The starting design was an antibody Fv against a CopY family transcriptional regulator from Acidobacteriota.

The target: MARAPAARELPPPLELMCLKALWTLGEGNVNDIRNVTNRNKPLAYTTVMTLLDRLARKGVASRRKVGRAFVYTPRISEDSIRKLALQQFVTSYFDGSAEQLIDFLRQAPSPNSPANGRETQSRLDSGLDTALL

The starting antibody: VH: QVQLQQSGPRLVRPSQTLSLTCAISGDSISRGYSALSWIRQSPSRGLEWLGRTYSLFPEPNDYAVSVKSRITVNPDTSRNQFTLQLNSVTPEDTALYYCARKVFSSDPSGDPEYYWGQGTLVTVSS VL: QSALTQPASVSGSPGQSITISCTGTSSDIGDLDDVSWYQQHPDKAPKVLLYEVSERASGVSSRFSGSKSGNTASLTISGLQAEDQADYHCSSDALDGDTVFGGGTKLTVL

Here is the predicted structure of the unmutated complex.
Amino acid sequence: MARAPAARELPPPLELMCLKALWTLGEGNVNDIRNVTNRNKPLAYTTVMTLLDRLARKGVASRRKVGRAFVYTPRISEDSIRKLALQQFVTSYFDGSAEQLIDFLRQAPSPNSPANGRETQSRLDSGLDTALL
Amino acid sequence: QVQLQQSGPRLVRPSQTLSLTCAISGDSISRGYSALSWIRQSPSRGLEWLGRTYSLFPEPNDYAVSVKSRITVNPDTSRNQFTLQLNSVTPEDTALYYCARKVFSSDPSGDPEYYWGQGTLVTVSS
Amino acid sequence: QSALTQPASVSGSPGQSITISCTGTSSDIGDLDDVSWYQQHPDKAPKVLLYEVSERASGVSSRFSGSKSGNTASLTISGLQAEDQADYHCSSDALDGDTVFGGGTKLTVL
Repeated sequence: MARAPAARELPPPLELMCLKALWTLGEGNVNDIRNVTNRNKPLAYTTVMTLLDRLARKGVASRRKVGRAFVYTPRISEDSIRKLALQQFVTSYFDGSAEQLIDFLRQAPSPNSPANGRETQSRLDSGLDTALL
Repeated sequence: QVQLQQSGPRLVRPSQTLSLTCAISGDSISRGYSALSWIRQSPSRGLEWLGRTYSLFPEPNDYAVSVKSRITVNPDTSRNQFTLQLNSVTPEDTALYYCARKVFSSDPSGDPEYYWGQGTLVTVSS
Repeated sequence: QSALTQPASVSGSPGQSITISCTGTSSDIGDLDDVSWYQQHPDKAPKVLLYEVSERASGVSSRFSGSKSGNTASLTISGLQAEDQADYHCSSDALDGDTVFGGGTKLTVL
């Protein structure tokens, strides 16, 4: 039985939504995941099935056949995904410097962030919230 | 060598029900996780997806809005097949009908598999 | 009146590269990245070439490649060969479970 490799690719927003449902449930079939995700974003059965298949192909989830259905289990922790996402975010937007991100987050007297930082932060949060929902 | 083998009538009268069967050979319909679809093709509309069911039960079917009131797609796992029923047909339902299967492997390292039947030309006329 | 728009025809000479476009709305194509491409020779069923925008189906030549930018997906055939002459269809799965197809593109190899 292969162990879950460390995820090297951050799941896209819809896949992350399904992965968050898996963390909430511990495990579940397609309908179990869909019931959680549909609280916020209506997705068809085949859409959730496709997203869960992608998570499994990336090694981020595993699946096993139980009766006539696949049951999915997360193979990576929420903390591990948070660390991966943070690393990629810092690399992309702060030149690999966590210190620059920390300064930005303090709402510090950084001259570069006041009103535009709030609007940029709002769009990033809105994008992340939409993806995570 | 997995194959989808279609069967059913080639001529149907208006107002009748069109019934087609898609049998799977060389594989079990229950292997992996299957989405099972019907698609038709005509010169005027090209390829048109009609509906989808699943080899795993109970799952809600998806149907195209254009036929939703008249269509039923059902798996029949005991006979290793799935079916299309389209009620109240008109000459505009004349088309080449295909069944198709998408299989998600139990082993996630495997690619999804896609299969199409050979097609059944159905004419709806008096 | 197809939900996805493809050119009606394209042509190219052997050895060249050609690209076929497939454009839809954000609800039909932009959100899920579940675009597929099919090759259909006369009197044959469609055969899947690509799925999930750019993934090649088993046994499909690396001469076939796919991409998507915004609401437009593209199929590129490099090193064009006579046997590539066929109809090409795109499809996309929408988030609501609908599958939509393009009108098809006839590729002629000159």

Every structure and outcome here was computed, and none was confirmed by experiment. H: and L: mark the antibody's heavy and light chains, each numbered sequentially; unprefixed residues are the target's.

The heavy chain set aromatic rings against Tyr45, Met49 and Phe70. The light chain laid leucines on Leu14, Leu43 and Leu51 and formed a salt bridge with Arg54.

## Design 1

We begin with glutamine in place of H:Gly32 and aspartate in place of H:Glu59, H:Pro108 and L:Leu32. The originals touched, respectively, Lys65, Asn31, Ala56 and Leu51. Predicted binding was much weaker. No reliable pose emerged, but carboxylates may have suited the nonpolar contacts poorly.

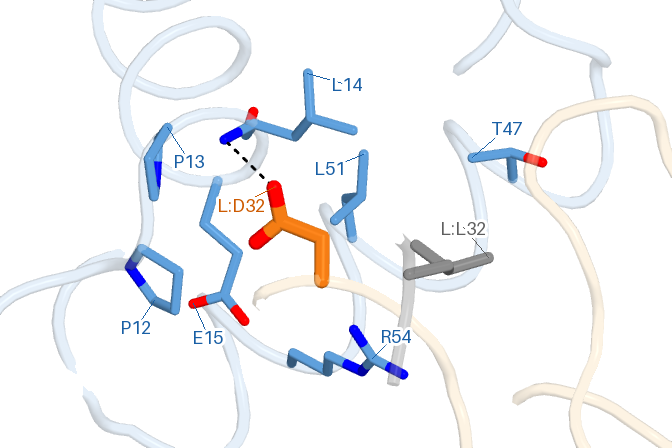
Aspartate (orange) in place of L:Leu32 (gray), with the target's Thr47, Leu51 and Arg54 in blue. Each close-up shows one of several predicted models, with close polar atoms joined by dashes; some don't hold up in repeat predictions, and the text doesn't count them.

## Design 2

Next came tryptophan in place of both H:Ser30, which grazed Lys65, and H:Ser106, which rested on Phe70. This design was predicted to bind more weakly, perhaps for lack of room.

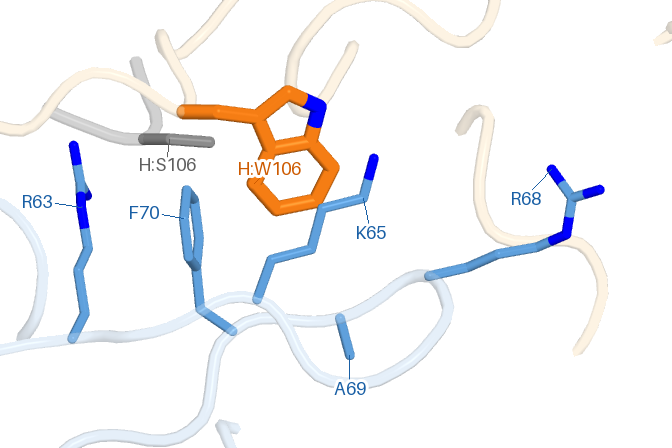
Tryptophan in place of H:Ser106, near Arg63, Lys65 and Phe70.

## Design 3

This design had tryptophan in place of H:Pro58, tyrosine in place of H:Ser105, serine in place of L:Asp34 and methionine in place of L:Leu95. H:Ser105 had hydrogen-bonded to Arg63, and L:Leu95 had nestled against Leu14 and Leu43. The set was predicted to be strongly deleterious, possibly because the branched leucine fitted better.

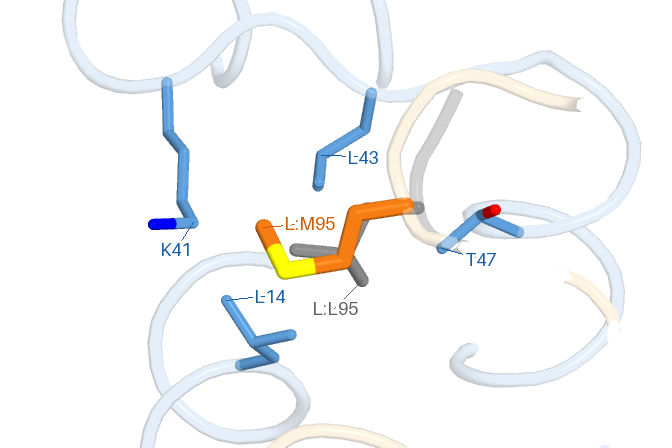
Methionine in place of L:Leu95, near Leu14 and Leu43.

## Design 4

Leucine in place of H:Lys102 and lysine in place of H:Ser109 changed residues with no lasting target contact. Predicted binding was far weaker, which the contacts did not explain.

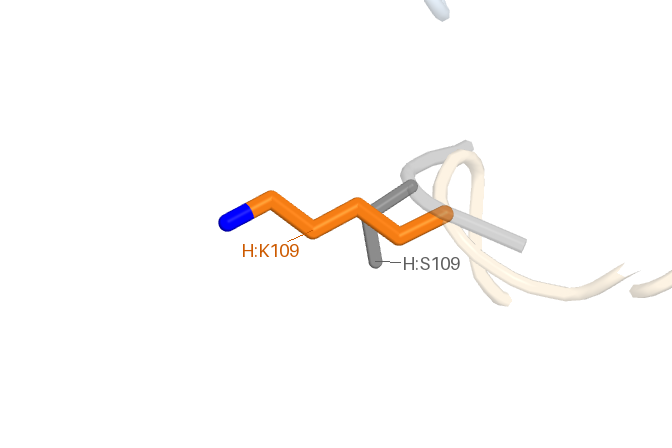
Lysine in place of H:Ser109, with no target residue nearby.

## Design 5

Asparagine in place of H:Gly32 and histidine in place of H:Tyr33 came with glycine in place of L:Asp34 and proline in place of L:Asp96. H:Gly32 had bonded to Lys65, and H:Tyr33 had lain against Tyr45, Met49 and Phe70; both aspartates were peripheral. The design was predicted to bind much more weakly. A smaller, more polar ring may have covered that hydrophobic patch poorly.

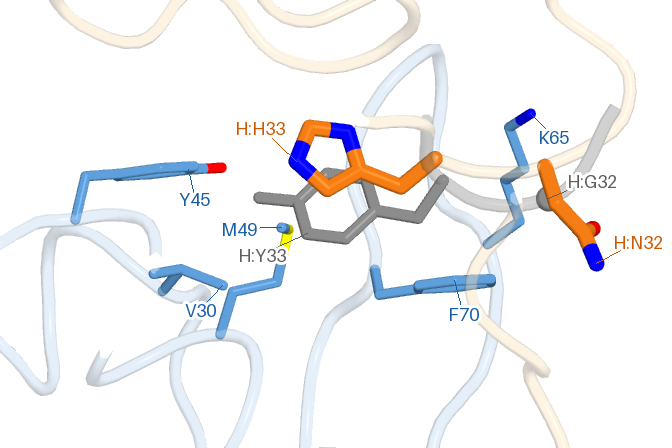
Histidine in place of H:Tyr33 and asparagine in place of H:Gly32, overlaid on the earlier pose near Tyr45, Lys65 and Phe70.

## Design 6

Here we had serine in place of H:Arg31, glutamate in place of H:Pro60, arginine in place of L:Glu55 and proline in place of L:Ala57. Only H:Pro60 had reached the target, brushing Arg34. Predicted binding was stronger, making this the best design so far and the base for what followed.

H:Glu60 formed a salt bridge with Arg34, hydrogen-bonded to Asn31 and leaned on Tyr45. That charge pairing plausibly helped, though no mutation was tested alone. L:Arg55 settled against Arg57 despite their like charges.

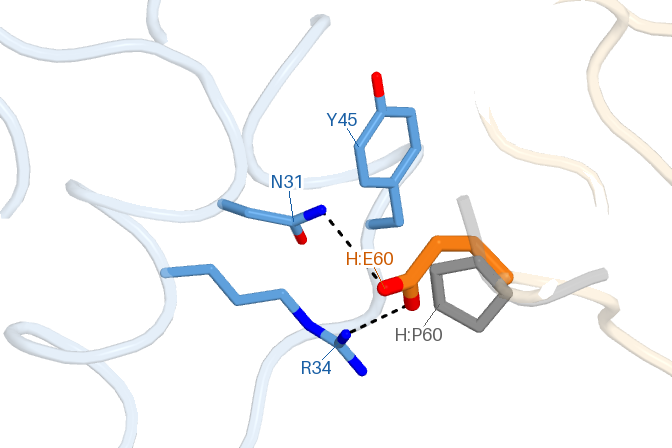
Glutamate in place of H:Pro60, near Asn31, Arg34 and Tyr45.

## Design 7

Tyrosine went in place of H:Ser109, which now skimmed Arg57, and arginine in place of L:Glu52, salt-bridged to Arg54 and Arg57. The pair was predicted to be highly deleterious. Reversing the charge probably turned attraction into repulsion.

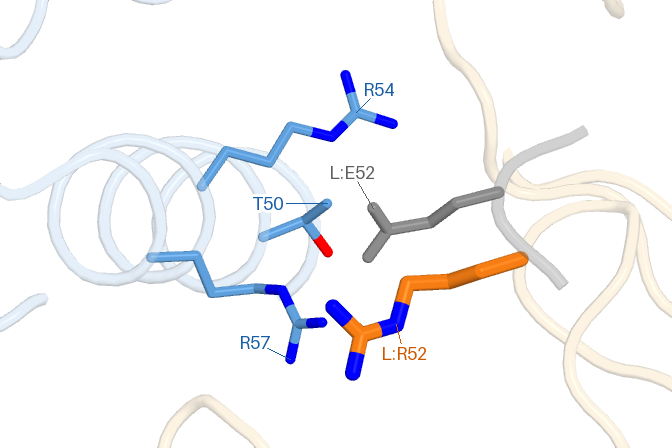
Arginine in place of L:Glu52, near Arg54 and Arg57.

## Design 8

Then came glycine in place of H:Leu56, serine in place of H:Glu60, and asparagine in place of L:Leu32 and L:Asp96. Their respective partners had included Arg68, Arg34, Leu51 and, faintly, Ala44. Predicted binding was much weaker, perhaps from giving up both leucine packing and a salt bridge.

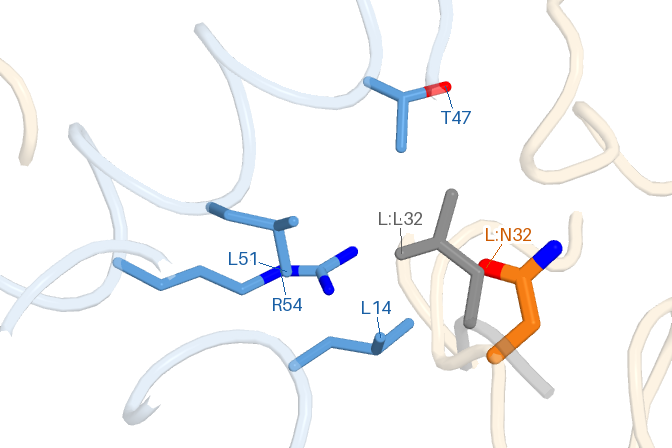
Asparagine in place of L:Leu32, near Thr47 and Leu51.

## Design 9

This design combined asparagine in place of H:Ser105, glutamate in place of L:Asp34, and aspartate in place of H:Pro108 and L:Leu95. The serine had bonded to Arg63, the proline had met Ala56, and the leucine had covered Leu14 and Leu43. The combination was predicted to bind more weakly. Charge on nonpolar surfaces was again a plausible cause.

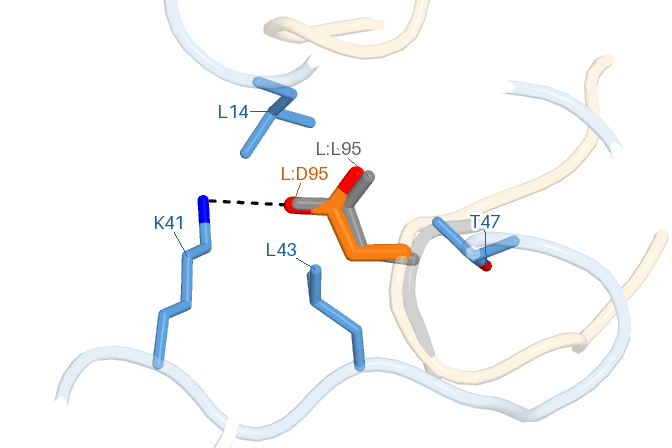
Aspartate in place of L:Leu95, near Leu14 and Leu43.

## Design 10

Asparagine in place of H:Ser105, Arg63's partner, returned alongside alanine in place of H:Ser34, which had no stable contact. The mutations were predicted to be beneficial, and both were carried forward.

H:Asn105 kept the backbone hydrogen bond to Arg63, and H:Ala34 just reached Met49. Nearby, H:Gly32 gained a backbone bond with Arg68, while H:Tyr33 traded Met49 for Lys65. The gain may have come from that loop resettling.

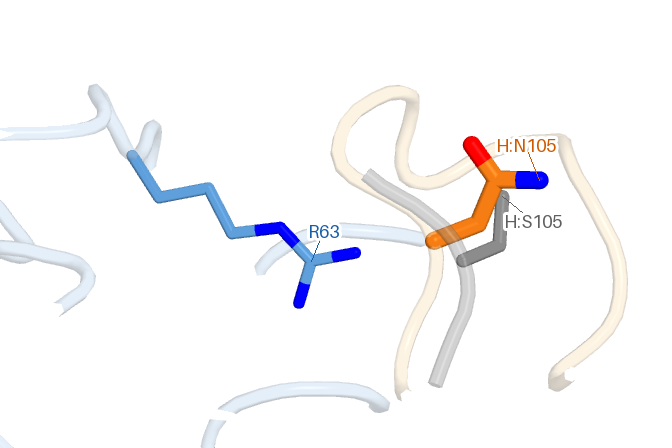
Asparagine in place of H:Ser105, beside Arg63.

## Design 11

Aspartate in place of H:Ser28 and leucine in place of H:Gly32 altered residues that both hydrogen-bonded to Arg68. Against the best design so far, predicted binding was far weaker. As in designs 1 and 5, the loop may have needed glycine's small size or flexibility.

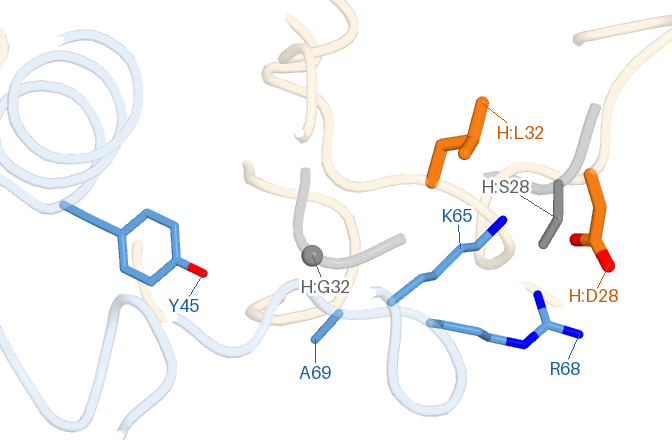
Leucine in place of H:Gly32 and aspartate in place of H:Ser28, overlaid on the earlier pose near Lys65 and Arg68.

## Design 12

Now consider alanine in place of H:Phe57, threonine in place of H:Asn105, arginine in place of H:Ser106 and leucine in place of L:Asp96. The phenylalanine had rested on Asn31 and Tyr45, while H:Asn105 and H:Ser106 had bonded to Arg63. This design was predicted to bind far more weakly. The added arginine might have been repelled by Arg63.

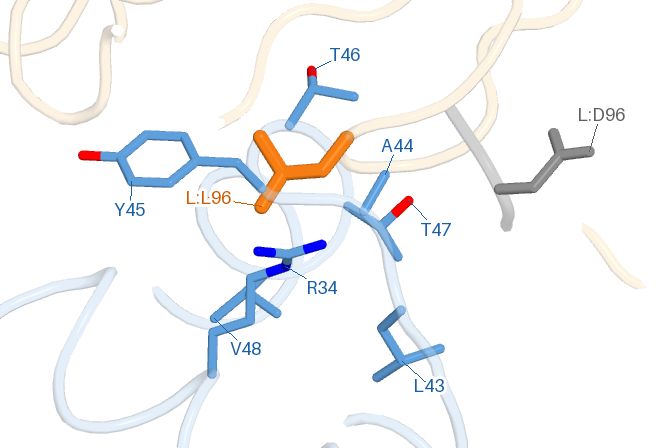
Leucine in place of L:Asp96, overlaid on the earlier pose near Ala44 and Thr47.

## Design 13

Phenylalanine in place of H:Tyr33 joined aspartate in place of H:Glu60, tyrosine in place of H:Pro108 and glutamine in place of H:Ser109. H:Tyr33 had contacted Lys65 and Arg68 through Phe70, H:Glu60 had paired with Arg34, and H:Pro108 had met Ala56 and Arg63. Predicted binding was much weaker.

H:Asp60 kept the salt bridge, but H:Phe33 touched only Met49, H:Tyr108 exchanged Arg63 for Arg57, and H:Phe104 left Thr50 and Asp53. The missing hydroxyl or the added bulk may have unseated these loops.

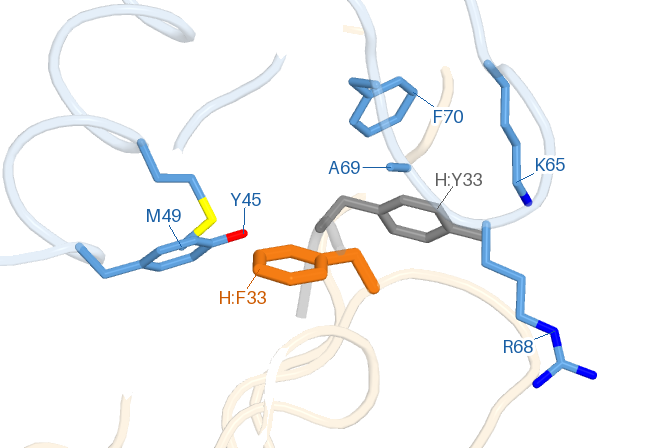
Phenylalanine in place of H:Tyr33, near Met49, Lys65 and Phe70.

## Design 14

This design had tyrosine in place of H:Ala35, serine in place of H:Leu36, and asparagine in place of H:Phe57 and L:Asp96. Only H:Phe57 had made substantial contact, with Asn31 and Tyr45. The design was predicted to bind more tightly and was kept.

H:Tyr35 reached Thr46 as H:Tyr54 withdrew from it, H:Asn57 made no lasting contact, and L:Asn96 merely grazed Ala44. The new ring may have helped, but the contacts did not fully explain the gain.

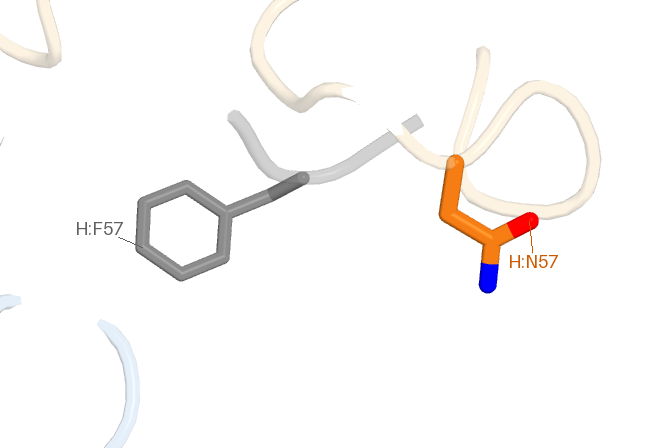
Asparagine in place of H:Phe57, with the old binder overlaid on the new pose and no target residue nearby.

## What the predictions favored

Design 14, carrying the mutations of designs 6 and 10 too, was best overall, with predicted binding far stronger than at the start.

Its sequence: VH: QVQLQQSGPRLVRPSQTLSLTCAISGDSISSGYAYSSWIRQSPSRGLEWLGRTYSLNPEENDYAVSVKSRITVNPDTSRNQFTLQLNSVTPEDTALYYCARKVFNSDPSGDPEYYWGQGTLVTVSS VL: QSALTQPASVSGSPGQSITISCTGTSSDIGDLDDVSWYQQHPDKAPKVLLYEVSRRPSGVSSRFSGSKSGNTASLTISGLQAEDQADYHCSSDALNGDTVFGGGTKLTVL

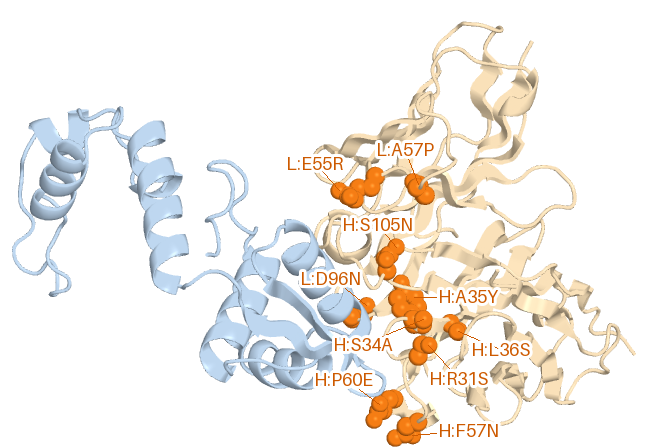
The final complex, with the target pale blue, the binder pale orange and the mutated side chains as orange spheres.

The predictions favored hydrophobic packing by L:Leu32 on Leu51 and L:Leu95 on Leu14 and Leu43, with acidic L:Glu52 facing Arg54 and Arg57. They favored aromatic rings too: H:Tyr33 on Lys65 and Phe70, H:Tyr35 on Thr46, H:Tyr54 on Tyr45 and H:Phe104 on Met49. Compact residues lined the target's basic side chains, with H:Gly32 at Arg68, H:Ser106 at Lys65, and H:Asn105 and H:Pro108 at Arg63. H:Glu60 remained, though its salt bridge was not among the final contacts.

Because mutations came in groups, each preference is an inference. Still, the predictions argued against polar replacements for those leucines, a positive charge in place of L:Glu52, and added bulk at H:Gly32 or H:Ser106.